# Designing a minibinder against a phage tail protein

The target was a phage tail protein, with this sequence: MSYGRLIYHNKSSTYFGARVVCPLVQAVTKRNVTLTPVVGVNGSYINDNLNYTDITQQLTFLVERPTFYKDWFTWGMDFGDWLTNKDRVVKYEPFYFEPFRGWHWEAYVSESPVVTPQKDNIANVTMSLACKPFLVNDEAIKYQSVPTMPIRNPTKYSSLPLFHIVGNGDFTLTVNNIQYHFKDTDDELFIDSEKWIVYKSLTERRTSRAILPNHEYPVLVPGKNTISLQGNYSKFEYQPRWRRAIV

The starting binder had this sequence: MTDEEALEKLGRKFLELFDEALDALENDDFDGPQQLYYEEEIDGVTIIVDIWVLKQDDGNYVLSPVLYFKDSKGEPYRFFFPLFFPKGFKRN

Computed backbone of the complex, before any changes:
Amino acid sequence: MSYGRLIYHNKSSTYFGARVVCPLVQAVTKRNVTLTPVVGVNGSYINDNLNYTDITQQLTFLVERPTFYKDWFTWGMDFGDWLTNKDRVVKYEPFYFEPFRGWHWEAYVSESPVVTPQKDNIANVTMSLACKPFLVNDEAIKYQSVPTMPIRNPTKYSSLPLFHIVGNGDFTLTVNNIQYHFKDTDDELFIDSEKWIVYKSLTERRTSRAILPNHEYPVLVPGKNTISLQGNYSKFEYQPRWRRAIV
Amino acid sequence: MTDEEALEKLGRKFLELFDEALDALENDDFDGPQQLYYEEEIDGVTIIVDIWVLKQDDGNYVLSPVLYFKDSKGEPYRFFFPLFFPKGFKRN
Repeated sequence: MSYGRLIYHNKSSTYFGARVVCPLVQAVTKRNVTLTPVVGVNGSYINDNLNYTDITQQLTFLVERPTFYKDWFTWGMDFGDWLTNKDRVVKYEPFYFEPFRGWHWEAYVSESPVVTPQKDNIANVTMSLACKPFLVNDEAIKYQSVPTMPIRNPTKYSSLPLFHIVGNGDFTLTVNNIQYHFKDTDDELFIDSEKWIVYKSLTERRTSRAILPNHEYPVLVPGKNTISLQGNYSKFEYQPRWRRAIV
Repeated sequence: MTDEEALEKLGRKFLELFDEALDALENDDFDGPQQLYYEEEIDGVTIIVDIWVLKQDDGNYVLSPVLYFKDSKGEPYRFFFPLFFPKGFKRN
């Protein structure tokens, strides 16, 4: 039996004496399938959505309670407080798991930790994560300069990048020979293909200034991608957000 | 590689990555958790240095190193020791 650290919100599970039991229970990723009625036809046909549903990942910890916790109640309060992030709004956040070197979950705690004491200072603790069905590359969520050479998506899945432009005026972003036009940029612009928004700041949207073919945002397909930008810019960077199936 | 050679290299690689981690703390120029990682396996002998650099909400830092060694007989050894640093940390 092997173990791994869980790192979340800048803390390691080992600060609580907790180690995740390996191997994990395998999670399965499936495409969404939607039945869509056709007018004038008896019955339905399947409309295949290319999106995947979230998965549930159960984690089991073996815990040796640190001596400064007097009982499992006080331990469980602190451990639970850490995993729920004190925020009142549930959102997907990075969970780093030691065996997934270079990759992380985008997840939140869907079932709070349950402590099952075995001895005075030893317990099994179980919890569940609601995960997006992909692991995300650790370096791909950091800004990096957009290369002039073709870039390679190392995965079998399209990614949904975040672009950042510092500059003014009109811009033409070309991704894989598809042109995206942005008018009257004032100082900077973010183009978020995951959230389907264009903004200067989270309170200042610029989506109305964008001309997006078929109202679709740029994607980075498996294999080679070409990216270029025309306009008056001083910085052009992105988060490629490479992702791979958990299964 | 002999067990003695592997342990010596594990120590050198730890010091190399630890120094890089301290550079990151002094520069305070990282976005989110940072992992510094080294792994080598020769003739069944394995060494790993795995250091997470974690900036806390209050601005302080935690380094979370793991040193791993699997000897020539296949016996694994794992050593974990957190290190705490104040915000604004500078080496003299």

All structures and outcomes described here were computed predictions, and none was checked by experiment.

## Contacts with target Arg5, Asn10 and Arg101

The first variant was p.Tyr37Ala/p.Leu54Arg. Tyr37, on the binder's first strand, had rested against target Arg101, and Leu54, on the second, against target Asn10 and Lys11. The pair was instructive because it severely impaired predicted binding. No reliable bound arrangement emerged. Removing an aromatic ring and placing a positive charge near a target lysine could each have hurt, but their effects could not be separated.

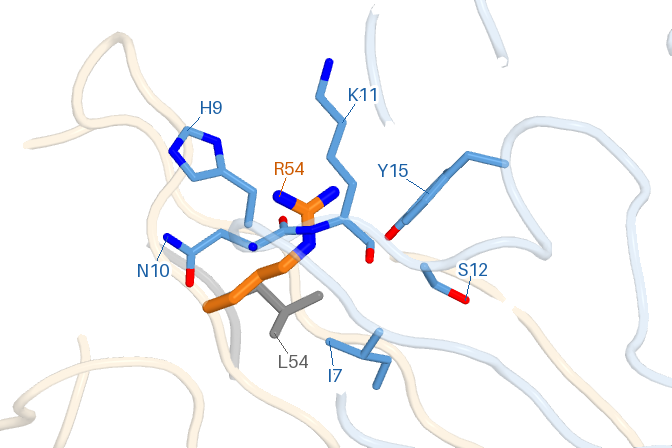
The p.Leu54Arg mutation laid onto the starting pose near target Asn10 and Lys11, with the old side chain gray, the new one orange and target residues blue. Dashes in these pictures mark polar contacts in a single prediction; the text counts only contacts that most of the models share.

In p.Asp50Asn/p.Phe84Asn, binder Asp50 had formed a salt bridge with target Arg5 while lying near the like charge of target Glu98, and binder Phe84 had touched target Tyr15. The mutations left the modelled hold far looser than that of the parent sequence, the best design so far. The binder could not be placed with confidence, perhaps because asparagine supplied neither the charge of one residue nor the nonpolar surface of the other.

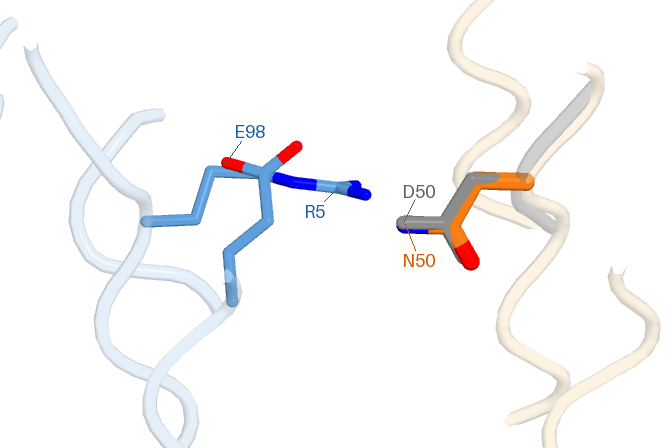
The p.Asp50Asn mutation laid onto the parent pose beside target Arg5 and Glu98.

The variant p.Tyr37Ser/p.Asp50Gly replaced both the ring against target Arg101 and the carboxylate paired with target Arg5. With it, the binder was expected to rank far below the parent sequence. No convincing complex was obtained; serine and glycine were probably too small to engage the two arginines.

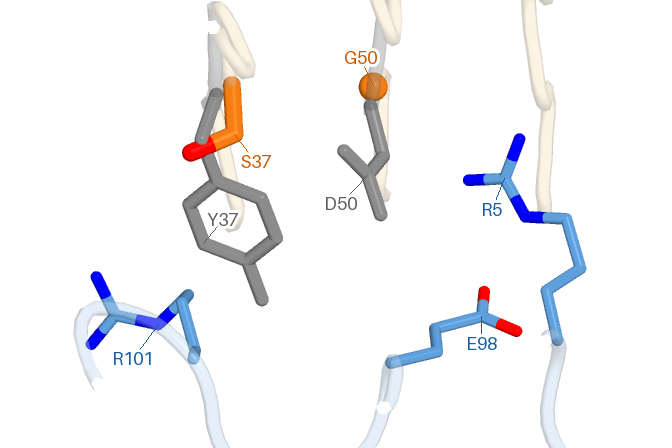
The p.Tyr37Ser/p.Asp50Gly mutations laid onto the parent pose with target Arg5, Glu98 and Arg101.

Next, p.Tyr37Met/p.Ser64Ile changed the partner of target Arg101 together with Ser64, on the binder's third strand, which had hydrogen bonded to target Arg5 through both backbone and side chain. If tested, this variant was expected to finish far behind the parent sequence. Its position on the target was uncertain. Branched isoleucine may have crowded the serine's site, although loss of the tyrosine could also have mattered. The starting design remained the parent sequence.

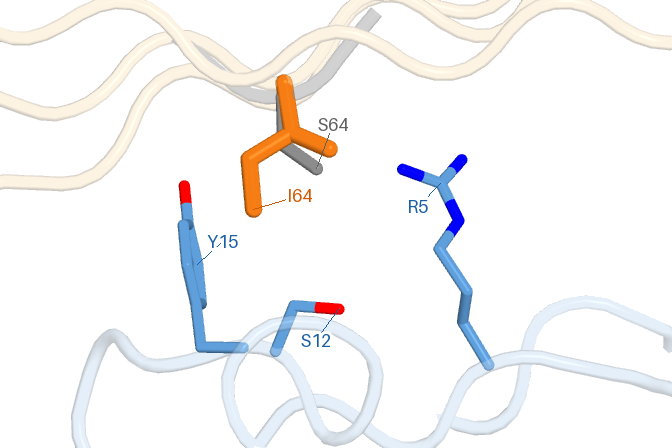
The p.Ser64Ile mutation laid onto the parent pose among target Arg5, Ser12 and Tyr15.

## The fourth strand and the supporting helix

The mutation p.Pro82Leu replaced a proline on the binder's fourth strand that had made no consistent contact with the target. Against the parent sequence, it was predicted to give a far better binder, and it was carried forward.

Leu82 lay against Thr14 and Tyr15 in a target helix. Binder Phe80 moved from target Thr14 to Tyr3 and Arg5, binder Leu54 reached target Ile7, and binder Ser64 lost its side-chain hydrogen bond to target Arg5. Leucine probably helped by covering nonpolar surface on the helix. Removing proline, which restricts the backbone and lacks an amide hydrogen, may also have let the strand settle.

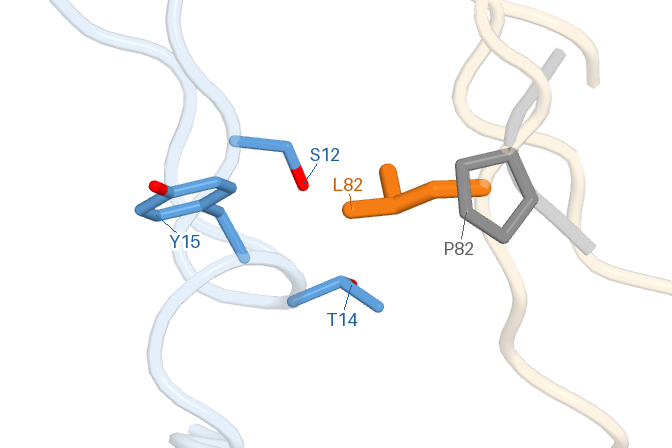
The p.Pro82Leu mutation beside target Ser12, Thr14 and Tyr15.

On this background, p.Phe18Leu altered a residue in the binder's first helix that had no regular partner on the target. The point of interest was that predicted binding hardly moved. Leu18 likewise found no partner. Elsewhere, binder Val66 gained contact with target Glu98 and binder Phe84 lost contact with target Tyr15, with no evident net effect. The mutation was not kept.

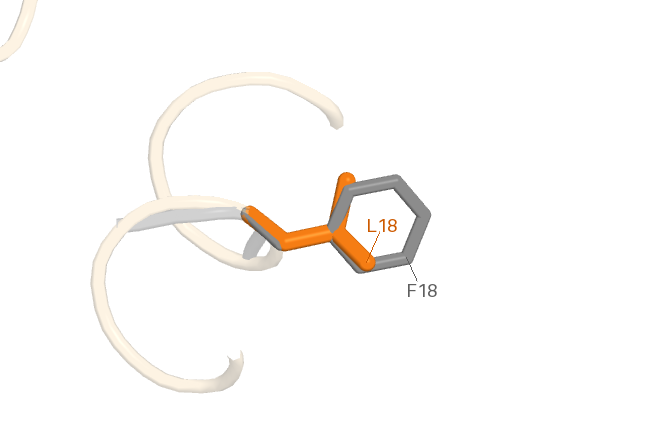
The p.Phe18Leu mutation, with no target residue near enough to be drawn.

The variant p.Leu82Lys exchanged the leucine lying against target Thr14 and Tyr15. It left the computed grip much looser than that of the parent sequence. No dependable model of the complex resulted, but this single change suggested that the patch favored a nonpolar side chain over a flexible, charged one. Leu82 stayed.

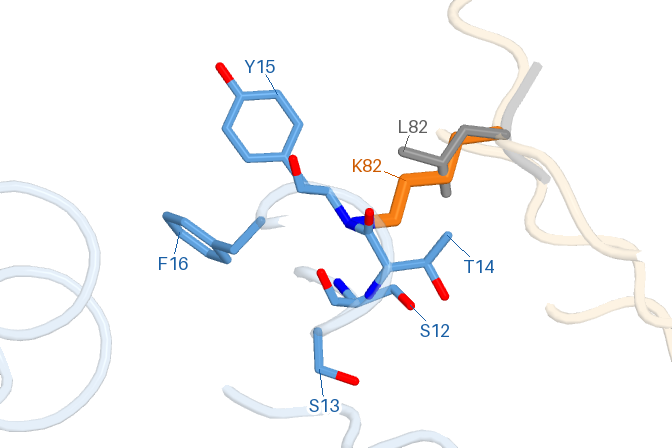
The p.Leu82Lys mutation laid onto the parent pose near target Thr14, Tyr15 and Phe16.

## The sheet around target Arg5

In p.Asp31Trp/p.Asp50Lys, the binder's loop residue Asp31 had touched target Lys142 and hydrogen bonded to the backbone of target Tyr143, while Asp50 had paired with target Arg5. With these mutations, the binder ranked far below the parent sequence in the predictions. Its binding mode was unresolved. Lysine could have repelled Arg5, although losing the loop contacts was another possible cause.

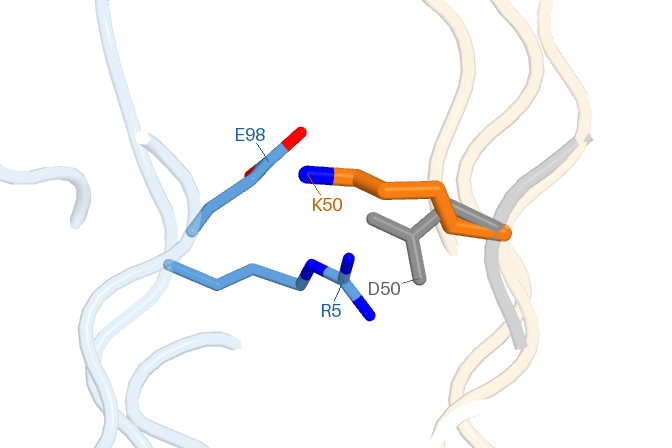
The p.Asp50Lys mutation laid onto the parent pose with target Arg5 and Glu98.

The variant p.Lys55Asn/p.Ser64Tyr changed a lysine that had only grazed target Asn10 and a serine that now hydrogen bonded to target Ser12, besides its backbone bond to target Arg5. In a test, it would have been expected to trail the parent sequence by a wide margin. No trustworthy placement was found. Crowding by tyrosine seemed the likelier cause, though neither mutation was isolated.

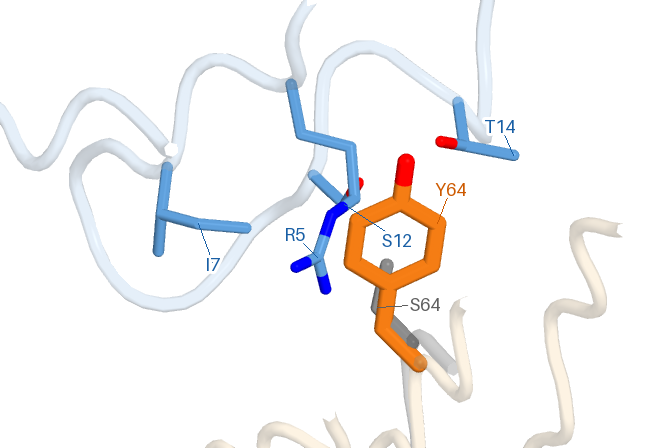
The p.Ser64Tyr mutation laid onto the parent pose among target Arg5, Ile7, Ser12 and Thr14.

Two neighbors on the fourth strand changed in p.Phe80Val/p.Phe81His. Phe80 had lain against target Tyr3, Arg5 and Arg19, whereas Phe81 had just brushed target Thr14. Compared with the parent sequence, the result was predicted to be a much poorer binder. Val80 made no lasting contact, and His81 met target Arg19. Binder Leu83 took over target Thr14 and Tyr15 as Leu82 and Phe84 lost their contacts there. The strand appeared to have shifted, possibly because valine could not anchor it as the larger ring had.

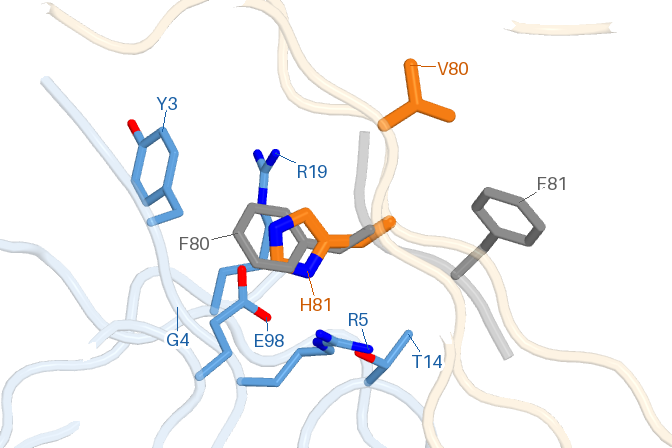
The p.Phe80Val/p.Phe81His mutations near target Tyr3, Arg5, Thr14 and Arg19, with the parent binder laid onto the new pose.

The mutation p.Val66Ala shortened a third-strand side chain that had touched target Arg5. It merited attention because predicted binding stayed about the same. Ala66 still reached Arg5, which implied that valine's extra methyl groups contributed little. The parent sequence kept Val66.

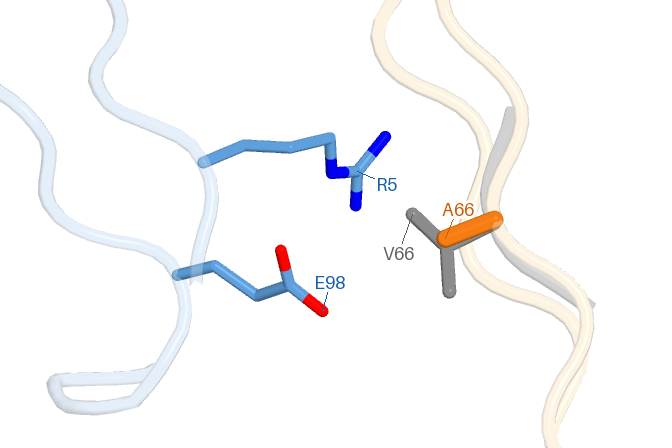
The p.Val66Ala mutation beside target Arg5 and Glu98.

The variant p.Ser64Glu/p.Val66Trp enlarged both the serine bonded to target Arg5 and Ser12 and the valine resting on Arg5. It left the predicted hold far weaker than that of the parent sequence. Glu64 formed a salt bridge with target Arg5, hydrogen bonded to target Ser12 and Thr14, and pressed against Thr14; Trp66 touched target Arg5 and Glu98. However, binder Phe80 lost target Tyr3, Arg5 and Arg19. The larger residues may have gained their contacts by displacing a more valuable one.

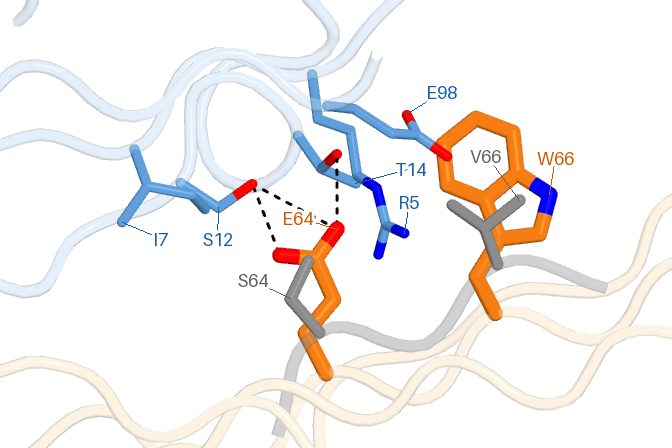
The p.Ser64Glu/p.Val66Trp mutations among target Arg5, Ser12, Thr14 and Glu98.

With p.Ser64Leu, the serine bonded to target Arg5 and Ser12 was changed alone. The binder was predicted to rank far below the parent sequence. No well-defined complex emerged. A change at position 64 was therefore enough for a large loss, plausibly because the site had room only for a small side chain. The parent sequence still carried only p.Pro82Leu.

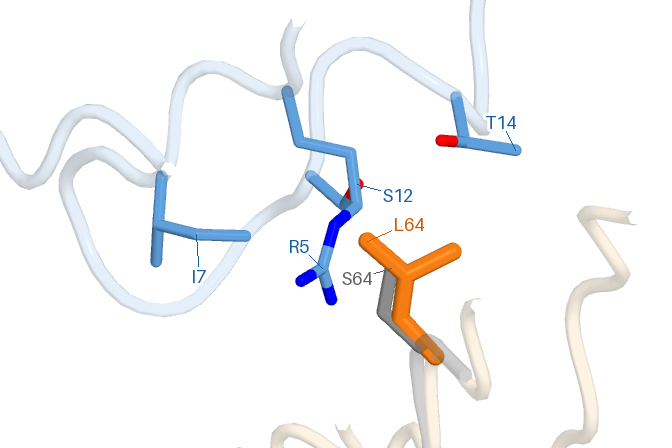
The p.Ser64Leu mutation laid onto the parent pose near target Arg5, Ile7, Ser12 and Thr14.

## The flanks of the interface

In p.Pro76Glu/p.Arg78Lys, both on the binder's fourth strand, Pro76 had lacked a stable target contact. Arg78, paired with target Glu98 in the starting design, had hydrogen bonded to target Ser2 in the parent sequence. If tested, this variant was expected to come out ahead, and both mutations joined the parent sequence.

Lys78 formed a salt bridge with target Glu98 and a hydrogen bond to the backbone of target Tyr3, while Glu76 had no persistent partner. Binder Trp52 also gained contact with target Arg5, and binder Val66 with target Glu98. The lysine's polar contacts offered the more direct explanation, but an effect of replacing the proline could not be excluded.

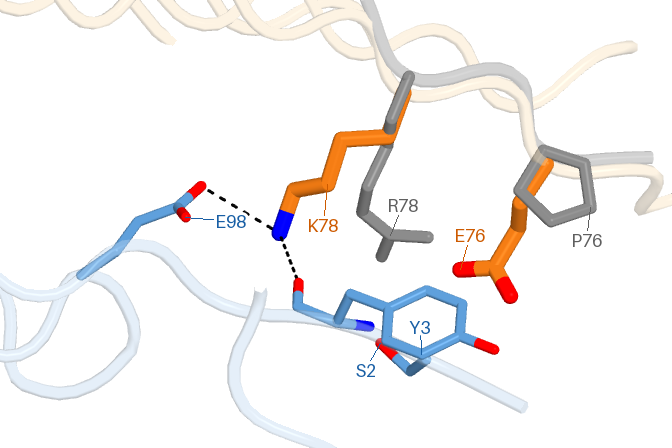
The p.Pro76Glu/p.Arg78Lys mutations with target Ser2, Tyr3 and Glu98.

The mutation p.Leu82Asp again replaced the leucine covering target Thr14 and Tyr15. Against the new parent sequence, it was predicted to leave a far poorer binder. Asp82 still touched Thr14, but hydrogen bonded to the backbone of Tyr15 instead of packing against that residue, and binder Lys78 added close contact with target Glu98. A hydrogen bond apparently could not repay the loss of nonpolar packing. Since lysine had also fared badly, the patch seemed to disfavor either charge.

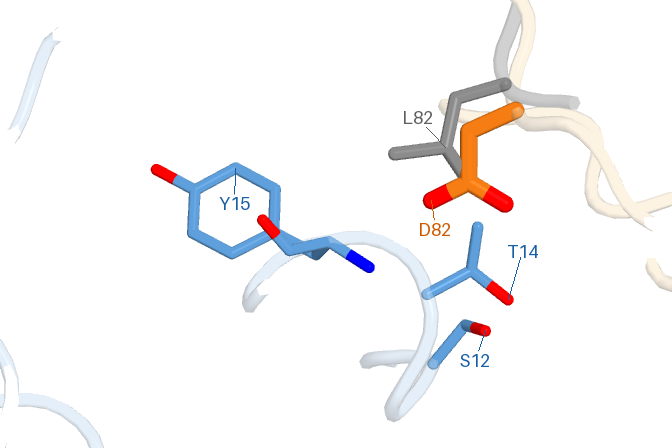
The p.Leu82Asp mutation beside target Ser12, Thr14 and Tyr15.

The variant p.Pro33Tyr/p.Ser64Glu altered a loop proline that had rested on target Tyr96 and the serine bonded to target Arg5 and Ser12. It was informative because it sharply reduced predicted binding. Tyr33 still met Tyr96, and Glu64 kept the serine's hydrogen bonds while adding a salt bridge to Arg5 and packing against Ser12. Yet binder Trp52, Leu54 and Val66 lost contact with target Arg5, Ile7 and Glu98, respectively. Bulk at position 64 may again have disturbed the surrounding packing, although Tyr33 could have contributed.

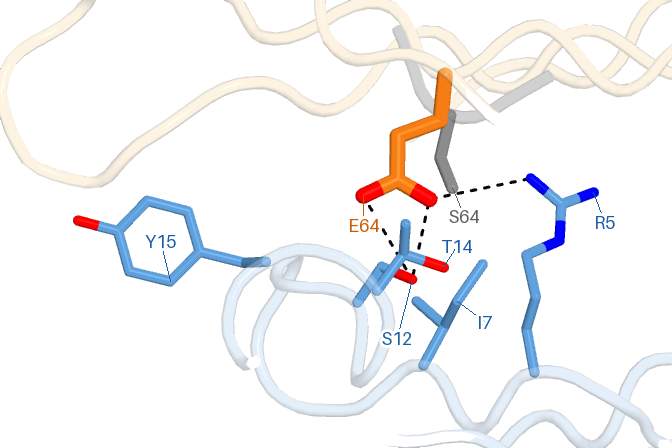
The p.Ser64Glu mutation among target Arg5, Ile7, Ser12, Thr14 and Tyr15.

The mutation p.Lys55Thr replaced the second-strand lysine that had skimmed target Asn10. It left the modelled hold about as it was in the parent sequence. Thr55 touched Asn10 just as lightly. Binder Ile48 and Leu54 gained contact with target Arg101 and Ser12, respectively, and binder Gln56 hydrogen bonded to target Lys11. Meanwhile binder Pro33 lost target Tyr96, and binder Asp50 no longer lay close to target Glu98. These shifts seemed minor or offsetting, and the mutation was not kept.

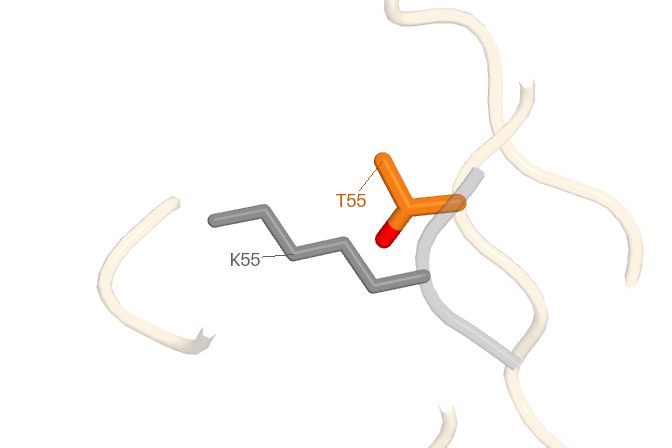
The p.Lys55Thr mutation, with no target residue close enough to be shown.

## The interface as a whole

The best design carried p.Pro76Glu/p.Arg78Lys/p.Pro82Leu. Its interface was modelled with confidence, and it was predicted to bind far better than the starting design.

Its sequence was: MTDEEALEKLGRKFLELFDEALDALENDDFDGPQQLYYEEEIDGVTIIVDIWVLKQDDGNYVLSPVLYFKDSKGEEYKFFFLLFFPKGFKRN

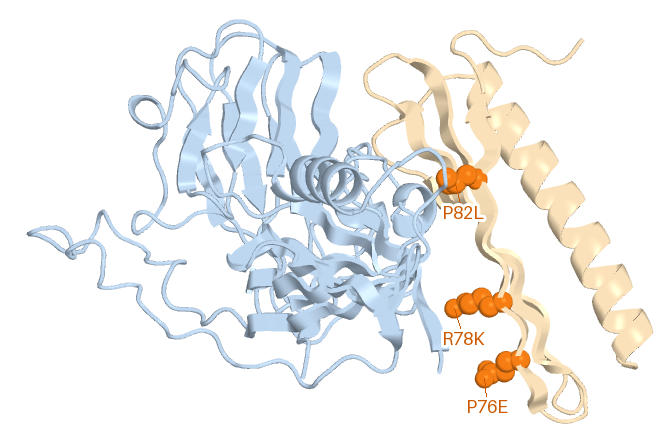
The whole final complex, with the target pale blue, the binder pale orange and the side chains changed by p.Pro76Glu/p.Arg78Lys/p.Pro82Leu as orange spheres.

The predictions favored a binder sheet fitted closely around target Arg5. The clearest preferences, each supported by single mutations, were a nonpolar leucine at binder position 82 against target Thr14 and Tyr15, and a small serine at position 64 beside target Arg5 and Ser12.

Paired mutations gave less direct support for an acidic residue at binder position 50 facing target Arg5, an aromatic ring at 80 across target Tyr3, Arg5 and Arg19, and lysine at 78, introduced with Glu76, facing target Glu98. Similar evidence favored keeping binder Tyr37 against target Arg101 and binder Leu54 against target Ile7, Asn10 and Lys11. Binder Trp52 and Gln56 also lined the interface but were never varied, while positions 18, 55 and 66 each tolerated a smaller residue.

The predictions argued against proline or a charge at position 82, larger side chains at 64, and removal or reversal of the charge at 50. They also disfavored variants that added polar contacts at the expense of existing packing.